The target is a DUF874 family protein from Helicobacter pylori.

Target sequence: MDKQIELEQEKKEAENARDRANRSGIELEQEKQKTSNIETNNQIKVEQEQQKTIKEQKDLVKEQKDLVKEQKDLVKEQKDLVKEQKDLVKKAEQNCQENHSQFFIKKLGIKGGIAIEIEAECKTPK

Starting minibinder sequence: SNPKAKESKEILKELRKLQVKIVNKIAEKIEKNPSNAKKILDAGLDAIDEALDKFLDLITKGGDAKEAEKLADEILKKAEKAIDKAS

In silico complex, binder last:
Amino acid sequence: MDKQIELEQEKKEAENARDRANRSGIELEQEKQKTSNIETNNQIKVEQEQQKTIKEQKDLVKEQKDLVKEQKDLVKEQKDLVKEQKDLVKKAEQNCQENHSQFFIKKLGIKGGIAIEIEAECKTPK
Amino acid sequence: SNPKAKESKEILKELRKLQVKIVNKIAEKIEKNPSNAKKILDAGLDAIDEALDKFLDLITKGGDAKEAEKLADEILKKAEKAIDKAS
């Protein structure tokens, strides 16, 4: 058996084993990088969903505050209208009495949900 | 879910029902007692002003529709007594 042929075969087998180990090491490192990239991308998605949820909650709270404010402003407007109606009726009664006439209220209602409508009449007594 | 805005809307509905009841009571008593019309109107408008103040406070503190129903009943009973007394 030729001793030199056996040595060359053992060198080739050692080189092939080293090449397989090198390729396995490269593949492992590529899989580690893939796994790290997937984990990073998943964390970014979780953070993006959290920010979207926070924004949706914030927008809902703002919408609710705006609605409540609108209702409060409507009530305040109604209060102002009541005060104006009382003053107008007071003046109308005073003017009617100064003209030696009788003050009557013909009609009373609510118009548009916020305005108290008062129709008054000043009649000269017979 | 956010019940605060829905409750505020229901509170406003109760206030409007109360206003209509008070106005109807004023109109009824003025028709029966025209010579006391000014006194009856003043008693009713004072009751409406009180209703507006109390419902504004209820909305501001975040009350609910059940509280509004109770408040409306209390104000209406007080308003009817004042209107009857003015008649």
């Amino acid at each position: 058996m030729d001793k030199q042929i056996e040595l060359e075969q053992e060198k080739k087998e050692a080189e092939n084993a080293r090449d397989r180990a090198n390729r396995s090491g490269i593949e492992l490192e590529q899989e580690k990088q893939k796994t790290s990239n997937i984990e990073t991308n998943n964390q970014i998605k979780v953070e993006q969903e959290q920010q979207k949820t926070i924004k949706e909650q914030k927008d809902l709270v703002k919408e609710q505050k705006d609605l409540v404010k609108e209702q409060k402003d409507l009530v305040k407007e109604q209060k102002d209208l009541v005060k104006e109606q009382k003053d107008l009726v007071k003046k109308a009664e005073q003017n009617c009495q100064e003209n030696h006439s009788q003050f009557f209220i013909k009609k009373l209602g609510i118009k548009g949900g916020i305005a108290i409508e008062i129709e008054a009449e000043c009649k000269t007594p017979k | 879910s956010n019940p605060k805005a829905k409750e505020s809307k229901e509170i406003l509905k109760e206030l409007r029902k109360l206003q209509v009841k008070i106005v109807n009571k004023i109109a009824e008593k003025i028709e029966k007692n025209p010579s006391n019309a000014k006194k009856i109107l003043d008693a009713g408008l004072d009751a409406i002003d009180e209703a507006l103040d109390k419902f504004l406070d209820l909305i501001t503190k975040g009350g609910d529709a059940k509280e509004a129903e109770k408040l409306a009943d209390e104000i209406l009973k007080k308003a009817e007594k004042a209107i009857d007394k003015a008649s």

All structures and binding outcomes here are computed predictions, and none comes from a measurement.

## Mutant 1: Ala37→Tyr

Ala37, in the binder's second helix, rests against target Ile105. The Ala37→Tyr variant is predicted to bind about as well as the start, which remains the working design. The tyrosine keeps that contact, reaches target Phe103 and hydrogen-bonds to target Glu93. Binder Lys38 and Leu41 each lose some packing, which may cancel the gain.

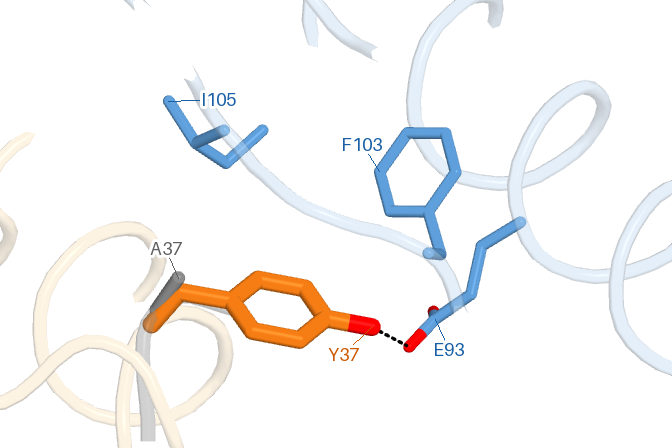
Ala37→Tyr, with the old side chain in gray, the new one in orange, and target Glu93, Phe103 and Ile105 in blue. In every panel, a dashed line is a polar contact in that particular model; the description keeps to bonds found in a majority of the models.

## Mutant 2: Leu41→Asp

Binder Leu41, a turn further along, sits among target Val89, Ile105, Leu108 and Ile118. With Leu41→Asp, predicted affinity falls, so leucine stays. The complex cannot be modelled reliably enough to assign new contacts. The likely cost is placing a charge in a hydrophobic patch that offers it no partner.

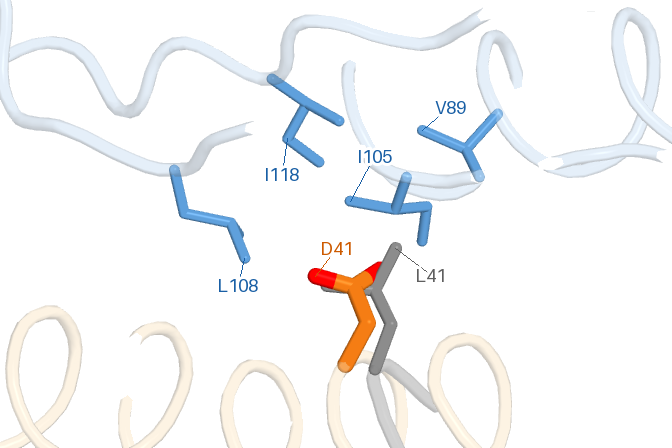
Leu41→Asp beside target Val89, Ile105, Leu108 and Ile118.

## Mutant 3: Asp49→Asn

Asp49, in the binder's second helix, forms a salt bridge with target Lys79. Asp49→Asn leaves modelled binding about as it is and is not kept. The asparagine only grazes target Lys79 and Val82, which suggests that the lost salt bridge contributes little overall.

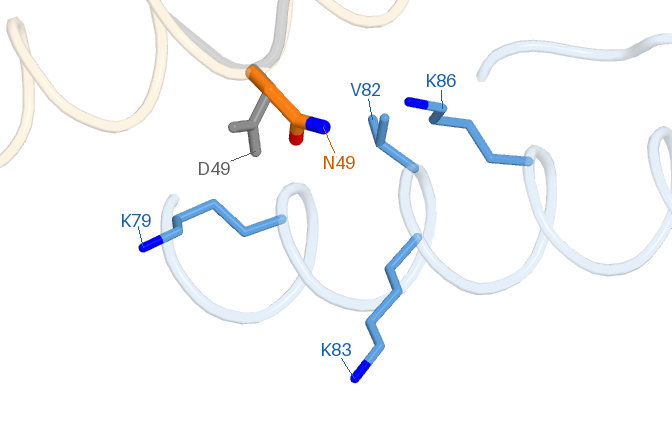
Asp49→Asn with target Lys79, Val82, Lys83 and Lys86.

## Mutant 4: Ala5→Met

Ala5, early in the binder's first helix, touches target Leu67. Carrying Ala5→Met, the binder is essentially unchanged in predicted binding, and alanine stays. Methionine adds contact with target Glu63, while binder Asn2 leaves target Gln64. Extra bulk here seems only to trade peripheral contacts.

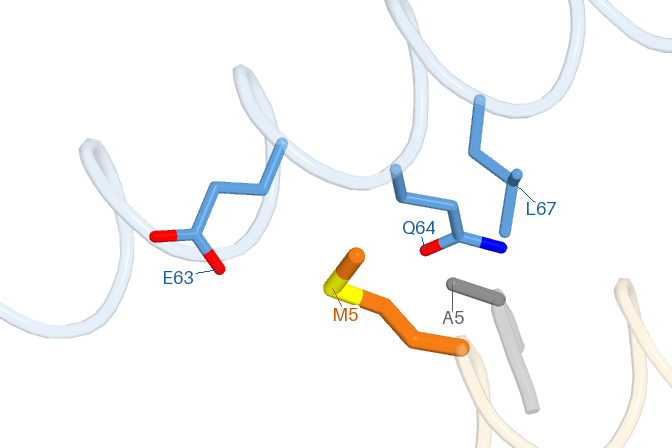
Ala5→Met near target Glu63, Gln64 and Leu67.

## Mutant 5: Ile30→Met

Ile30, late in the binder's first helix, lies against target Ile105. The affinity computed for Ile30→Met roughly equals that of the working design, which keeps isoleucine. Methionine meets the same residue, so either hydrophobic side chain appears able to cover this spot.

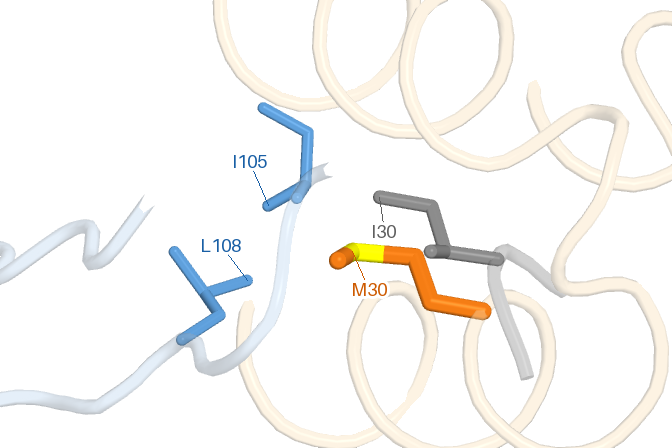
Ile30→Met beside target Ile105 and Leu108.

## Mutant 6: Val23→Ile

Val23, in the binder's first helix, contacts Leu108, Gly109 and Ile110 on a target strand. The Val23→Ile variant is expected to bind about as well as the working design and is not adopted. Isoleucine keeps target Leu108 and Ile110 and exchanges Gly109 for Ile116. Like valine, it branches at the β-carbon, which may preserve the fit.

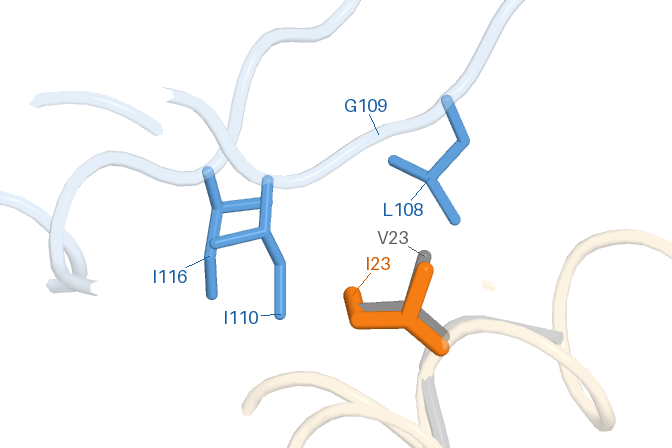
Val23→Ile with target Leu108, Gly109, Ile110 and Ile116.

## Mutant 7: Asp46→Arg

Asp46, in the binder's second helix, makes a salt bridge to target Lys86. With Asp46→Arg, predicted affinity stays about where it is, and aspartate remains. Arginine finds no lasting contact with the target. It can probably turn toward solvent, and the ion pair appears dispensable.

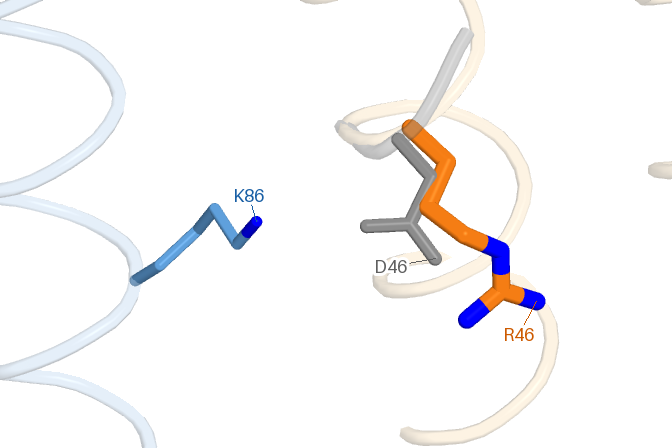
Asp46→Arg near target Lys86.

## Mutant 8: Thr60→Ile

Thr60, late in the binder's second helix, only brushes target Lys72. Thr60→Ile has little effect on modelled binding and is set aside. Isoleucine packs against that lysine, but binder Asn2, Ala5 and Asp53 lose packing contacts, possibly offsetting the gain.

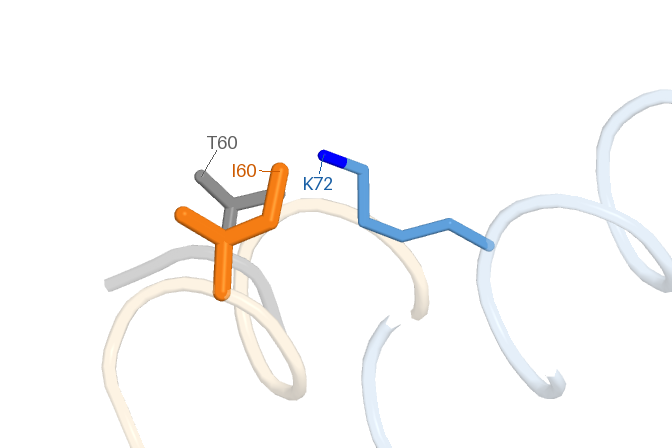
Thr60→Ile beside target Lys72.

## Mutant 9: Asp49→Gln

This mutation replaces binder Asp49, the salt-bridge partner of target Lys79, with a longer, neutral side chain. Carrying Asp49→Gln, the binder is greatly improved in predicted binding and becomes the working design. Glutamine packs against target Val82 and Lys86 and hydrogen-bonds to the latter. Since asparagine also removes the charge but brings no benefit, the gain probably comes from fuller contact with the target helix.

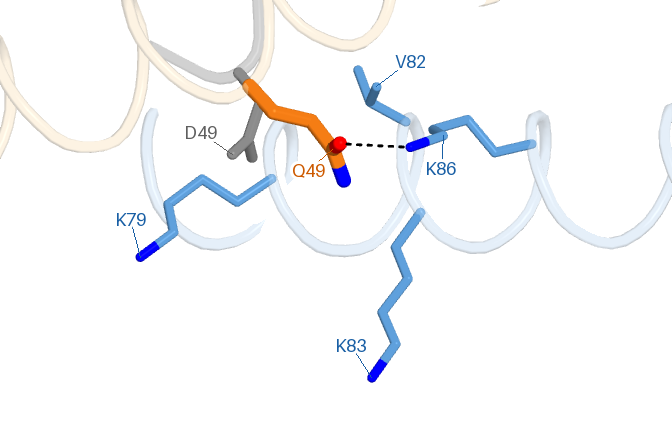
Asp49→Gln with target Lys79, Val82, Lys83 and Lys86.

## Mutant 10: Lys4→Pro

Lys4, at the start of the binder's first helix, has only marginal contact with target Val68. The predicted affinity with Lys4→Pro exceeds that of the working design, so Pro4 is carried forward alongside Gln49. Proline rests on target Gln64, and hydrogen bonds appear between the binder's Ala5 backbone and that glutamine, and between binder Thr60 and target Lys72. Proline is well tolerated in the first turn of a helix, and its rigidity may steady this end against the target.

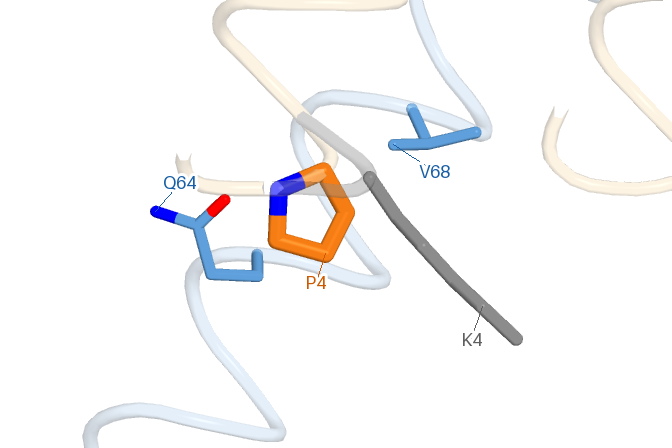
Lys4→Pro near target Gln64 and Val68.

## Mutant 11: Leu56→Ala

Leu56, in the binder's second helix, spans target Lys72, Val75 and Lys76. The Leu56→Ala variant is predicted to bind worse and is dropped. Alanine reaches only Val75, and binder Thr60 loses its hydrogen bond to target Lys72. Lysine stems offer hydrophobic surface, and a methyl group is probably too short to cover them.

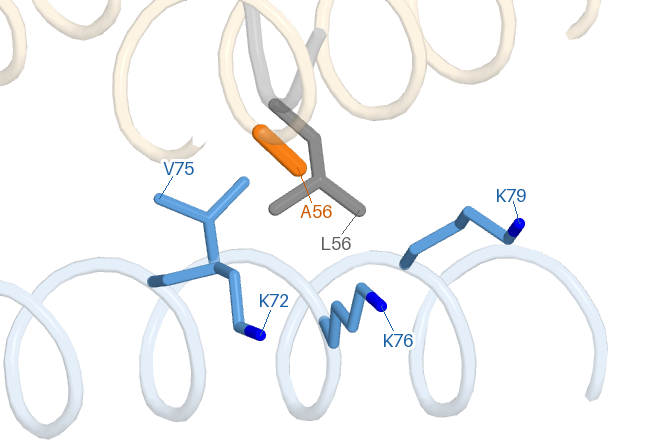
Leu56→Ala with target Lys72, Val75, Lys76 and Lys79.

## Mutant 12: Gln19→Leu

In the working design, Gln19 of the binder's first helix lightly touches target Gln78, Ile110, Gly113 and Ile114. With Gln19→Leu, computed affinity holds roughly level, and glutamine stays. Leucine settles on target Ile114 while binder Arg16 loses its packing there, so contacts seem to be redistributed without net benefit.

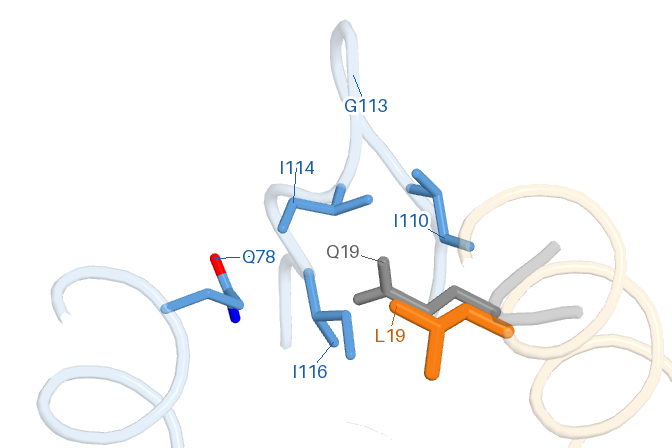
Gln19→Leu among target Gln78, Ile110, Gly113, Ile114 and Ile116.

## Mutant 13: Gln49→Ile

Binder Gln49 lies against target Val82 and Lys86, with a hydrogen bond to the lysine. Gln49→Ile strengthens predicted binding, and Ile49 joins Pro4 in the working design. Isoleucine gives up the hydrogen bond and nestles among target Lys79, Val82 and Lys83, while binder Leu45 also gains contact with Val82. Taken together, the variants suggest that this site, despite its surrounding positive charges, rewards packing on the valine and the lysine stems more than charge pairing.

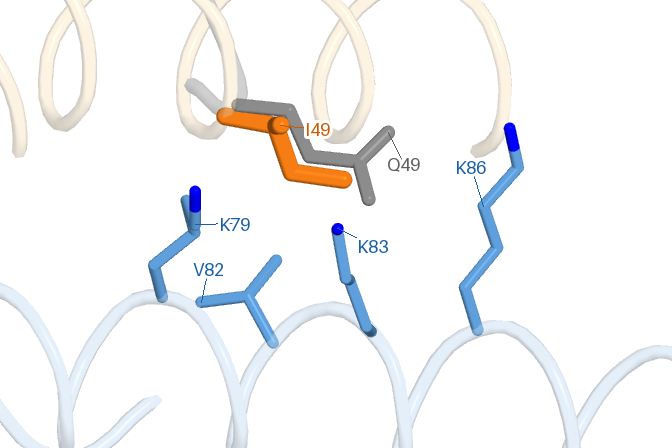
Gln49→Ile with target Lys79, Val82, Lys83 and Lys86.

## Mutant 14: Lys38→Asp

Lys38, in the binder's second helix, lies along target Val89 and Lys90 and forms a salt bridge with target Glu93. Carrying Lys38→Asp, the binder is impaired in modelled binding, so lysine is retained. Aspartate touches only Glu93, bringing two negative charges together. Repulsion and lost packing probably outweigh the new salt bridges from binder Asp42 to target Lys86 and Lys90.

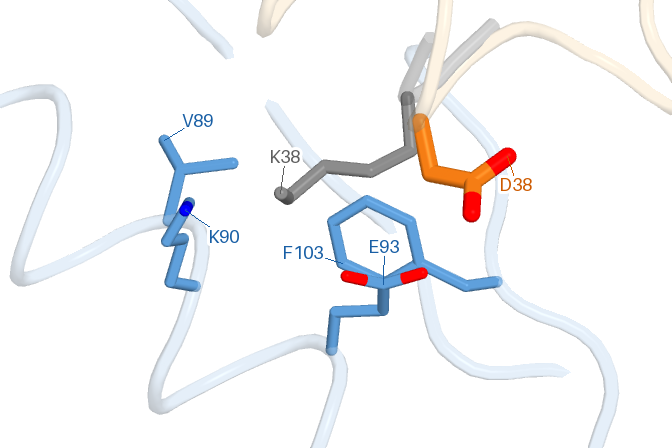
Lys38→Asp beside target Val89, Lys90, Glu93 and Phe103.

## Mutant 15: Val23→Leu

Binder Val23 now contacts target Leu108, Gly109, Ile110 and Ile116. The affinity predicted for Val23→Leu trails that of the working design by a wide margin, and valine stays. Leucine holds only Ile110 and Ile116, and binder Arg16 and Gln19 lose their contacts with Gly113 in a target loop. Isoleucine is the same size and is tolerated in the starting design, so shape is a likelier cause than bulk.

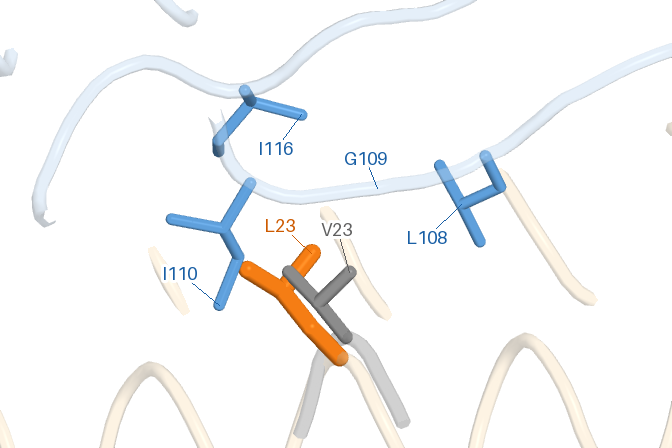
Val23→Leu with target Leu108, Gly109, Ile110 and Ile116.

## Mutant 16: Val23→Ala

This mutation shortens the same binder valine where it meets target Leu108, Gly109, Ile110 and Ile116. The Val23→Ala variant is predicted to bind far worse and is not kept. Alanine also retains only Ile110 and Ile116, the same contacts with target Gly113 disappear, and binder Ile30 leaves target Ile105. Similar losses from a smaller and a larger residue suggest that β-branching helps seat this helix on the target's strands.

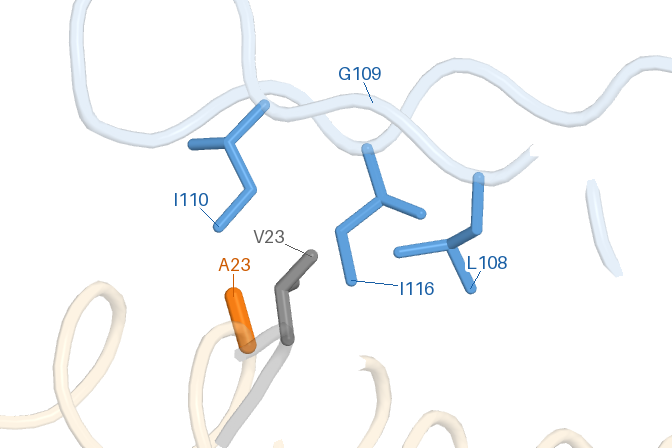
Val23→Ala with target Leu108, Gly109, Ile110 and Ile116.

## Overall best design

Mutant 13 ranks highest. It differs from the start by Lys4→Pro and Asp49→Ile and is predicted to bind far better, with a confidently modelled interface.

Final sequence: SNPPAKESKEILKELRKLQVKIVNKIAEKIEKNPSNAKKILDAGLDAIIEALDKFLDLITKGGDAKEAEKLADEILKKAEKAIDKAS

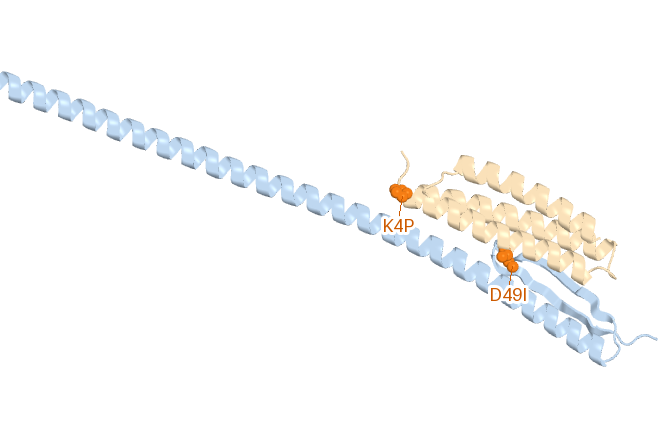
The final complex, with the target in pale blue, the binder in pale orange, and binder Pro4 and Ile49 as orange spheres.

## What the target wants

Along the target's helical face, the predictions favor side chains that pack on valines and lysine stems. At binder position 49, isoleucine leads glutamine, with aspartate and asparagine well behind, and at position 56 leucine outranks alanine. Against the target's strands, they favor hydrophobic Leu41 and a β-branched residue at binder position 23. They also favor binder Lys38 opposite target Glu93, and Pro4 at the start of the binder's first helix.

The changes to avoid, by these predictions, are aspartate at binder position 38 or 41, leucine or alanine at 23, and alanine at 56. The substitutions tried at binder positions 5, 19, 30, 37, 46 and 60 make little difference, so an added contact or a lost salt bridge is, by itself, a poor guide to predicted affinity.